Interviewer: The target is the Co2+/Mg2+ efflux protein ApaG from Flammeovirga.

Target sequence: MEIAITDGIKVTVNTFFLPEYSVPAERHYVFSYQIRIENLSAYTVQLLTRNWDIIDITGTNRTVKNGNGVIGKNPVILPGDHFEYTSGCHFVSPIGKMSGSYKMQRVNDKKVFEVEIPEFTLMPSFSKN

Starting minibinder: SYDAEVEILMEKVREASAANDDAGLKAIIREHGKLQDRNPEADSEEFYPTLMEAVEAFEKANQ

Co-folded model of the target and the binder:
């Protein structure tokens, strides 16, 4: 679990390895991530765009620049409220990293600001068995 | 193109979910991985919410 707070906007990321959908022998590792965005500020905010830097350790790195919204939505988050979503990714490596930002806008005065998405590592669950 | 191929895969996800076809769903996920590898500049985030909804529905139906 990774957490970042920017201007009263708290972003929490939880990650999951999906062994049922992964095939290591074919260099195919599937993960999901759950993101919770909590508005701890006094302002109503709307998520406009997202930026990602995606590192696939032995594969090809990817970027998303100004992707519109998240999961096809531009959520409006009231003070004290939250928005939560799940998405996923595929790597050819057993280890990858993601980091990025959201562009947000305060609804009442249209002020635009960037919110950090904390860097998180995606790797298979470690097992002693 | 990535967009056109992803739309085909998303339709197949919906069909596999409706048919309770776990093996089909796994095959679709692998095919999307290969498509993504060929298109590193593509924004693939829209595929995974559709996939995760289908996976969740499948797991509920078999609990």
């Amino acid at each position: 679990m990774e957490i970042a707070i920017t201007d009263g906007i708290k972003v929490t990321v939880n990650t999951f390895f999906l062994p049922e959908y992964s095939v290591p022998a074919e260099r195919h590792y599937v993960f999901s991530y759950q993101i919770r965005i909590e508005n701890l500020s006094a302002y109503t905010v709307q998520l406009l765009t997202r930026n990602w830097d995606i590192i696939d350790i032995t594969g090809t790195n990817r970027t998303v620049k100004n992707g519109n919204g998240v999961i096809g939505k531009n959520p409006v988050i009231l003070p004290g409220d939250h928005f939560e979503y799940t998405s996923g990714c595929h790597f050819v490596s057993p280890i990858g990293k993601m980091s990025g930002s959201y562009k947000m806008q305060r609804v009442n005065d249209k002020k635009v600001f960037e919110v950090e998405i904390p860097e998180f590592t995606l790797m298979p669950s470690f097992s002693k068995n | 193109s990535y967009d056109a191929e992803v739309e085909i895969l998303m339709e197949k996800v919906r069909e596999a979910s409706a048919a309770n076809d776990d093996a089909g769903l796994k095959a679709i996920i692998r095919e999307h991985g290969k498509l993504q590898d060929r298109n590193p500049e593509a924004d693939s985030e829209e595929f995974y919410p559709t996939l995760m909804e289908a996976v969740e529905a499948f797991e509920k139906a078999n609990q």

All structures and outcomes here are computed predictions, not measurements.

What does the binder replacement Asp37Pro do?

Designer: Asp37, in helix 2, only grazes the target's His90 and Val92. With proline, predicted affinity decreases sharply, and no reliable pose emerges. Proline probably disrupts the helix.

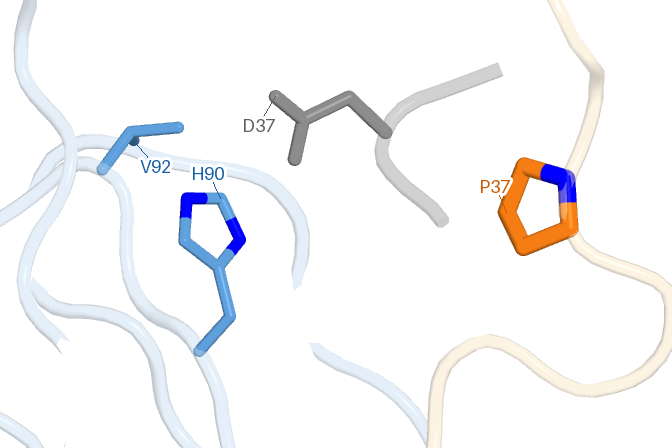
Asp37Pro laid onto the earlier pose near target His90 and Val92, with the old side chain gray, the new one orange and target residues blue. Each close-up shows one of several predicted models, with close polar atoms joined by dashes; the text counts only contacts that most of the models share.

Interviewer: What about Asp43Glu/Glu45Asp/Tyr48Ser?

Designer: Loop residue Asp43 and helix 3's Glu45 form salt bridges with target Arg50, while Tyr48 lies against target Ser87, Gly88 and Cys89. The modelled interaction gets weaker, leaving the placement uncertain. The charges survive, so altered reach or the missing ring could be responsible.

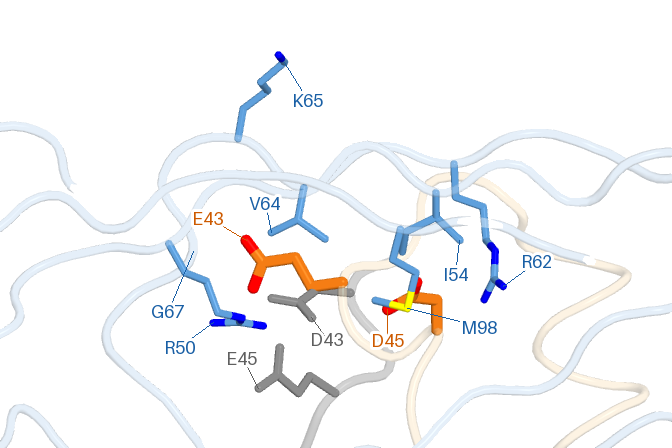
Asp43Glu and Glu45Asp laid onto the earlier pose near target Arg50, Arg62 and Val64.

Interviewer: And Pro40Asp?

Designer: Pro40, in the binder's loop, rests against target Thr60. This variant is far less likely to bind, by the model. Its contacts are unclear, but proline's rigidity may help shape the loop.

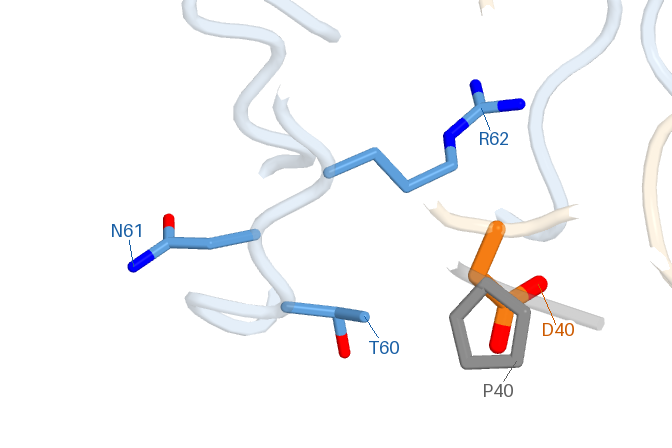
Pro40Asp with target Thr60, Asn61 and Arg62.

Interviewer: How does Pro49His fare?

Designer: Pro49, in helix 3, touches target Ile71. Predicted affinity increases greatly, making this the current lead. His49 keeps that contact and hydrogen-bonds to the target's Thr86 backbone. Binder Glu45 and Glu46 now reach Ile71 too, and Glu46 bonds to the target's Gly72 backbone, although binder Gln36 loses hydrogen bonds to target Arg62 and His90. Both the new bonds and removing a helical proline plausibly help.

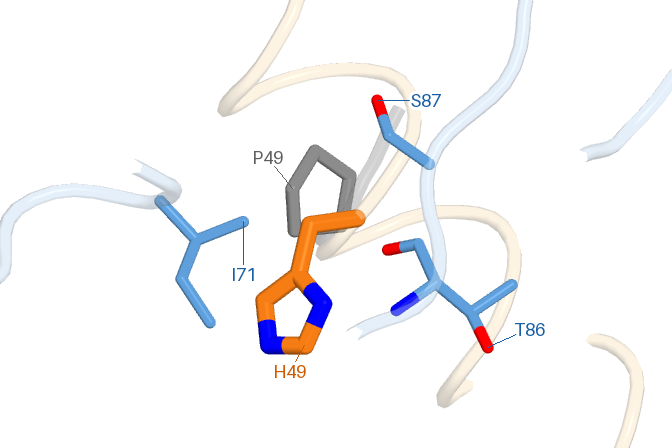
Pro49His with target Ile71, Thr86 and Ser87.

Interviewer: What happens on adding Pro40Tyr/Glu45Phe/Met52Asn?

Designer: In the current lead, Pro40 brushes target Arg62, Glu45 pairs with target Arg50, and Met52 in helix 3 covers target Leu18, Ser32 and Thr86. The combination is computed to be strongly unfavorable, with no dependable pose. Loop rigidity, a salt bridge and nonpolar packing could all suffer, so no single replacement takes the blame.

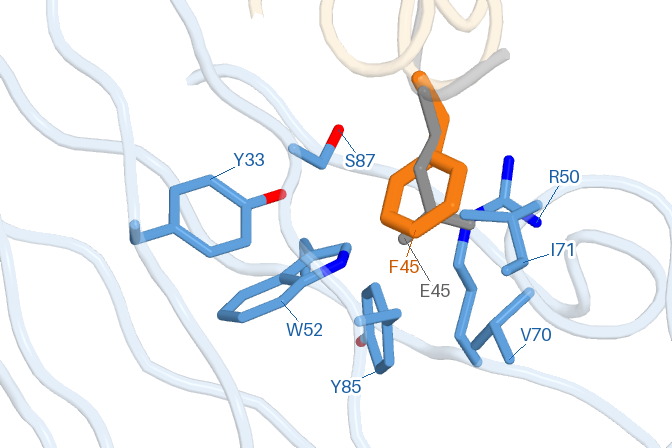
Glu45Phe with target Arg50, Trp52, Val70 and Ile71.

Interviewer: And Leu25Trp?

Designer: Leu25, in helix 2, leans on target Tyr21. Tryptophan is predicted to weaken binding. It still meets Tyr21 and finds no new partner, so its bulk may simply fit less well.

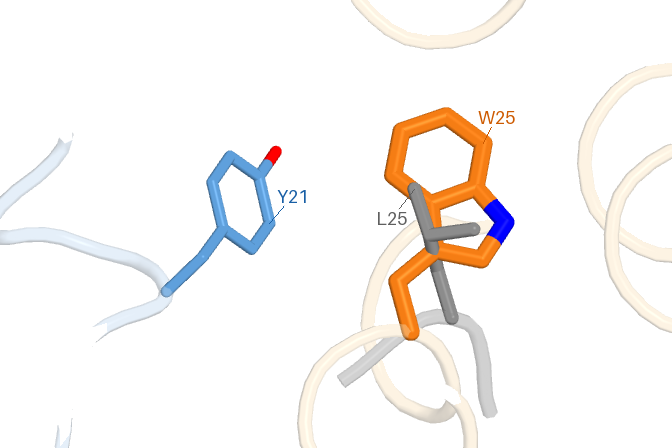
Leu25Trp with target Tyr21.

Interviewer: What does Tyr48Asn do?

Designer: Tyr48 spans the target strand from Ser87 to Cys89 and hydrogen-bonds to His90 there. Predicted affinity decreases. Asn48 reaches only target Gly88, bonding to its backbone, and binder Asp37 and Glu46 lose their hydrogen bonds to the target. A broad ring seems better suited to covering a strand where glycine leaves the backbone exposed.

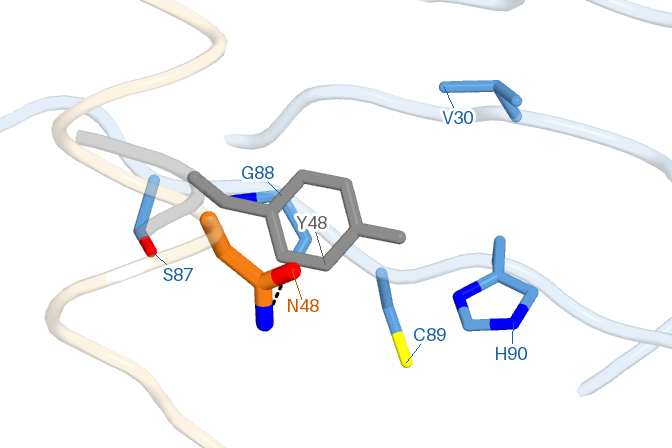
Tyr48Asn with target Ser87, Gly88, Cys89 and His90.

Interviewer: How about Glu41Tyr?

Designer: Glu41, in the loop, makes only glancing contact with target Thr63. The modelled interaction gets much weaker, and the binder cannot be placed reliably. So faint a contact doesn't explain the loss.

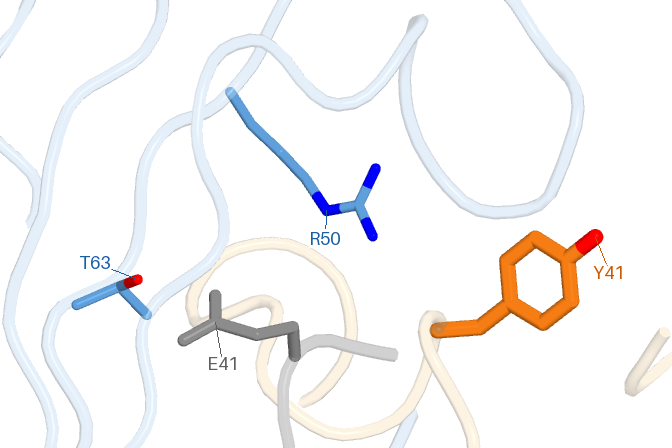
Glu41Tyr laid onto the earlier pose near target Arg50 and Thr63.

Interviewer: And Glu45Leu/Glu46Phe/Val55Glu, all in helix 3?

Designer: Besides its salt bridge, Glu45 bonds to the target's Ile71 backbone. Glu46 bonds to that of Gly72, and Val55 touches target Tyr21. By the model, this variant is much less likely to bind, and its pose is unresolved. Nonpolar side chains cannot make those bonds, and a charge may not suit the tyrosine face, but the effects are inseparable here.

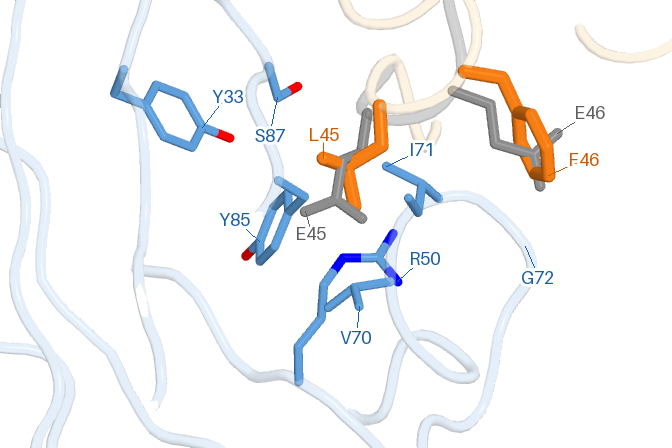
Glu45Leu and Glu46Phe with target Arg50, Ile71 and Gly72.

Interviewer: What comes of Lys26Glu/Asp43Pro/Val55Ala?

Designer: Lys26, in helix 2, lies against target Glu20 and Tyr21. Asp43 contacts target Arg50 and Val64, and Val55 also meets Tyr21. Predicted affinity decreases steeply, with no trustworthy pose. Repulsion from Glu20, a lost salt bridge and reduced packing are all candidates.

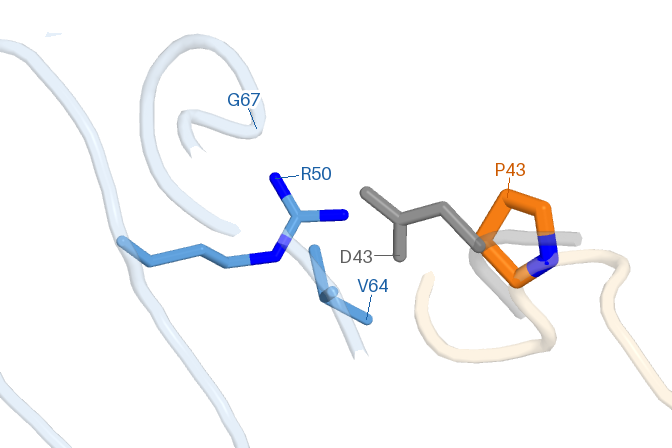
Asp43Pro with target Arg50, Val64 and Gly67.

Interviewer: And Val55Met?

Designer: Val55's one partner is target Tyr21. Methionine is computed to be unfavorable. It keeps Tyr21 and adds target Leu18, but binder Glu46 loses its bond to target Gly72. The longer chain may nudge helix 3, so extra contact need not help.

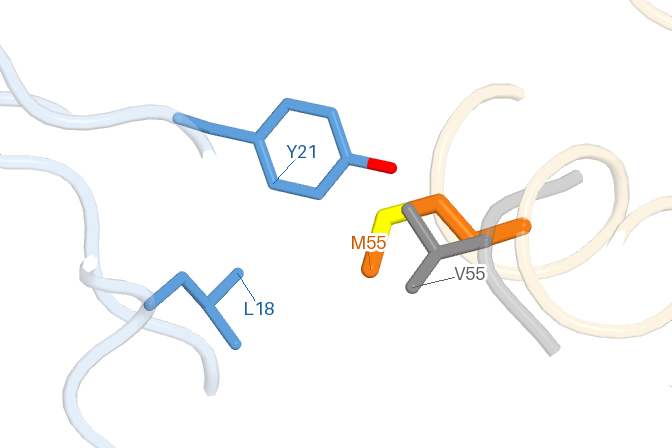
Val55Met with target Leu18 and Tyr21.

Interviewer: What about His49Trp?

Designer: His49 touches target Ile71 and bonds to the target's Thr86 backbone. The modelled interaction gets weaker. Trp49 retains the packing without the bond, and binder Glu46 loses hold of target Ile71 and Gly72. This suggests histidine offers more than the absence of proline: it places a hydrogen-bonding ring at the proper distance.

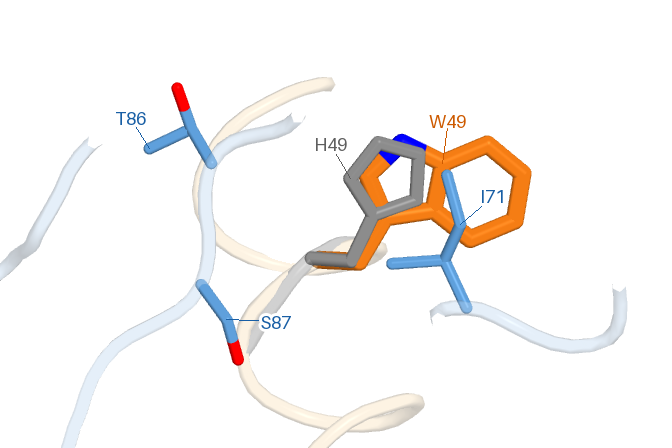
His49Trp with target Ile71, Thr86 and Ser87.

Interviewer: How does Glu45Arg fare?

Designer: Glu45 sits against target Val70 and Ile71 while pairing with target Arg50. Arginine is predicted to weaken binding severely. No clear pose remains, probably because two positive charges face each other where a salt bridge stood.

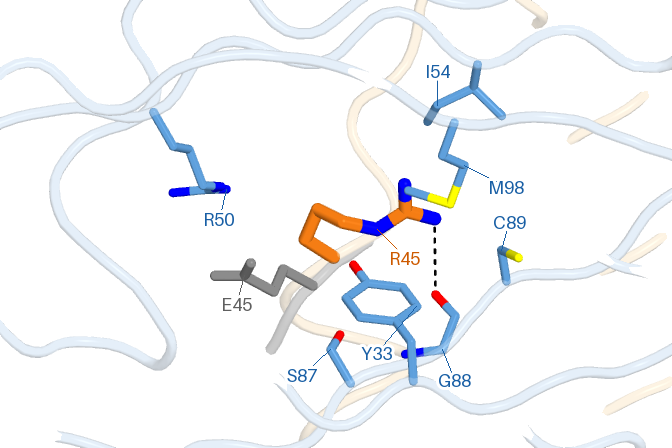
Glu45Arg with target Tyr33, Arg50 and Ser87.

Interviewer: And Asp22Gln?

Designer: Asp22, in helix 2, scarcely reaches target Tyr21. Predicted affinity increases, and Gln22 joins His49 in the current lead. Glutamine both rests against Tyr21 and hydrogen-bonds to it, likely helped by its extra length and neutral amide.

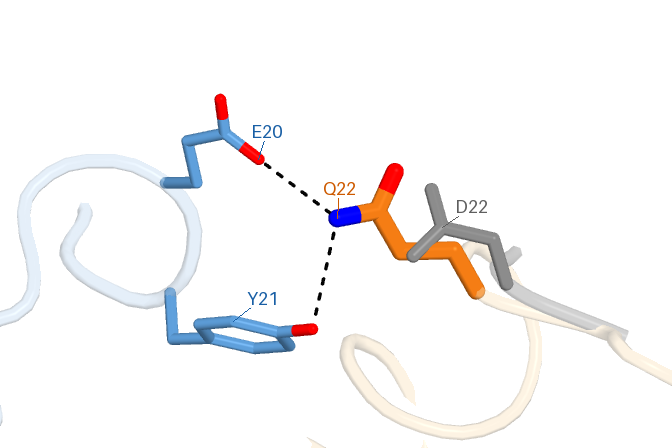
Asp22Gln with target Glu20 and Tyr21.

Interviewer: What does Val55Ile do?

Designer: Val55 still contacts target Tyr21. Predicted affinity is essentially unchanged, so valine stays. Isoleucine keeps that contact, and binder Met52 gains one with target Ser87. The two branched side chains seem interchangeable here.

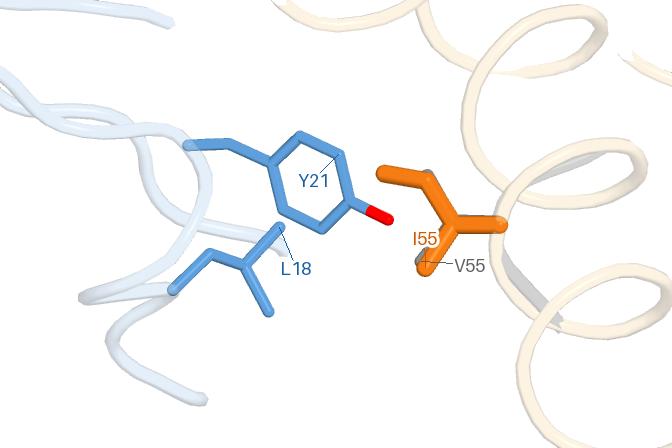
Val55Ile with target Leu18 and Tyr21.

Interviewer: How about Leu25Met?

Designer: In the current lead, Leu25 only skims target Tyr21. The replacement is computed to be unfavorable. Met25 settles against Tyr21 and binder Glu45 gains contact with target Val70, so the contacts don't account for the decline.

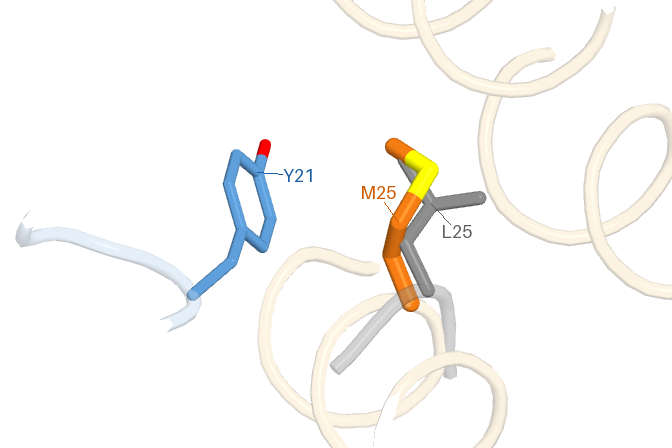
Leu25Met with target Tyr21.

Interviewer: And Val13Leu/Leu25Met/Arg30Leu?

Designer: Val13, in helix 1, has no lasting target contact, and Leu25 grazes target Tyr21. Arg30, in helix 2, touches target Val23 and His28 and forms a salt bridge with target Glu26. The modelled interaction gets stronger, and this becomes the current lead.

Leu13 stays off the interface, Met25 meets Tyr21, and Leu30 lies against Glu26 and His28. Binder Lys26 reaches target Val23, while binder Ile29 and Gly33 gain backbone hydrogen bonds to target His28 and His90. In exchange, binder Glu46 loses its contacts and Met52 leaves target Leu18. Helix 2 may sit more snugly. Since Leu25Met alone is unfavorable, one or both companions presumably matter, but neither is isolated.

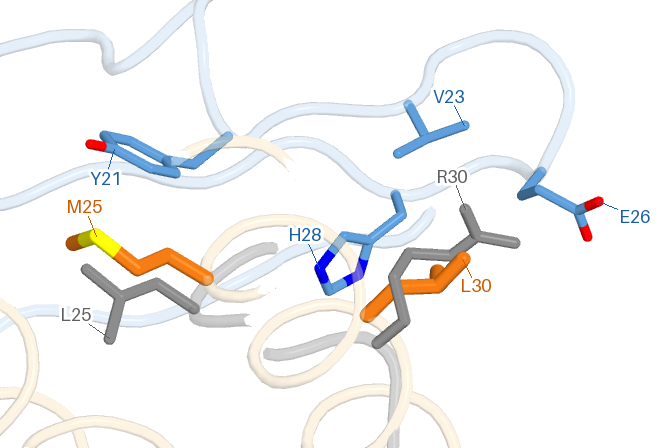
Arg30Leu and Leu25Met with target Tyr21, Val23, Glu26 and His28.

Interviewer: Which design ranks highest overall?

Designer: That last variant, carrying Val13Leu/Asp22Gln/Leu25Met/Arg30Leu/Pro49His. By the model, it is far more likely to bind than the start, and its interface is predicted with confidence.

Final sequence: SYDAEVEILMEKLREASAANDQAGMKAIILEHGKLQDRNPEADSEEFYHTLMEAVEAFEKANQ

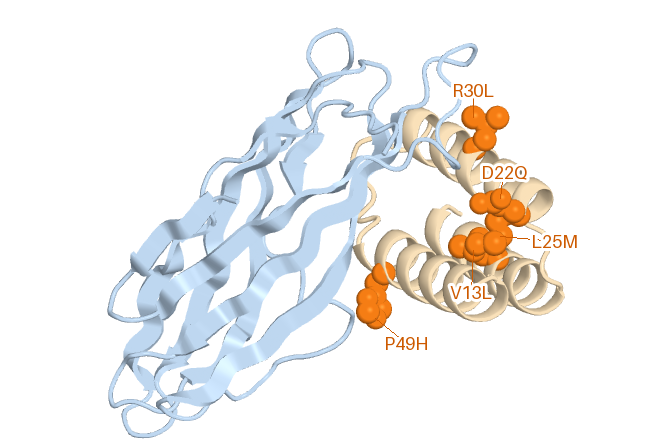
The whole final complex, with the target pale blue, the binder pale orange and side chains that differ from the start as orange spheres.

Interviewer: What does this target want from a binder?

Designer: The predictions favor acidic side chains facing target Arg50, most clearly binder Glu45, with Asp43 alongside. Along the target strand from Thr86 to His90, they favor a broad aromatic ring at binder position 48 and a compact hydrogen-bonding ring at 49, with Met52 packing nearby. Around target Tyr21, they favor glutamine at binder position 22 and valine or isoleucine at 55, with Lys26 and Ile29 adding contact. Binder Leu13, Met25 and Leu30 are supported only as a set.

They disfavor a positive charge at binder position 45, proline at 37 or 49, a small polar residue at 48, tryptophan at 25 or 49, and methionine at 55. They also favor keeping the binder's Pro40 and Glu41, even though those loop residues hardly meet the target.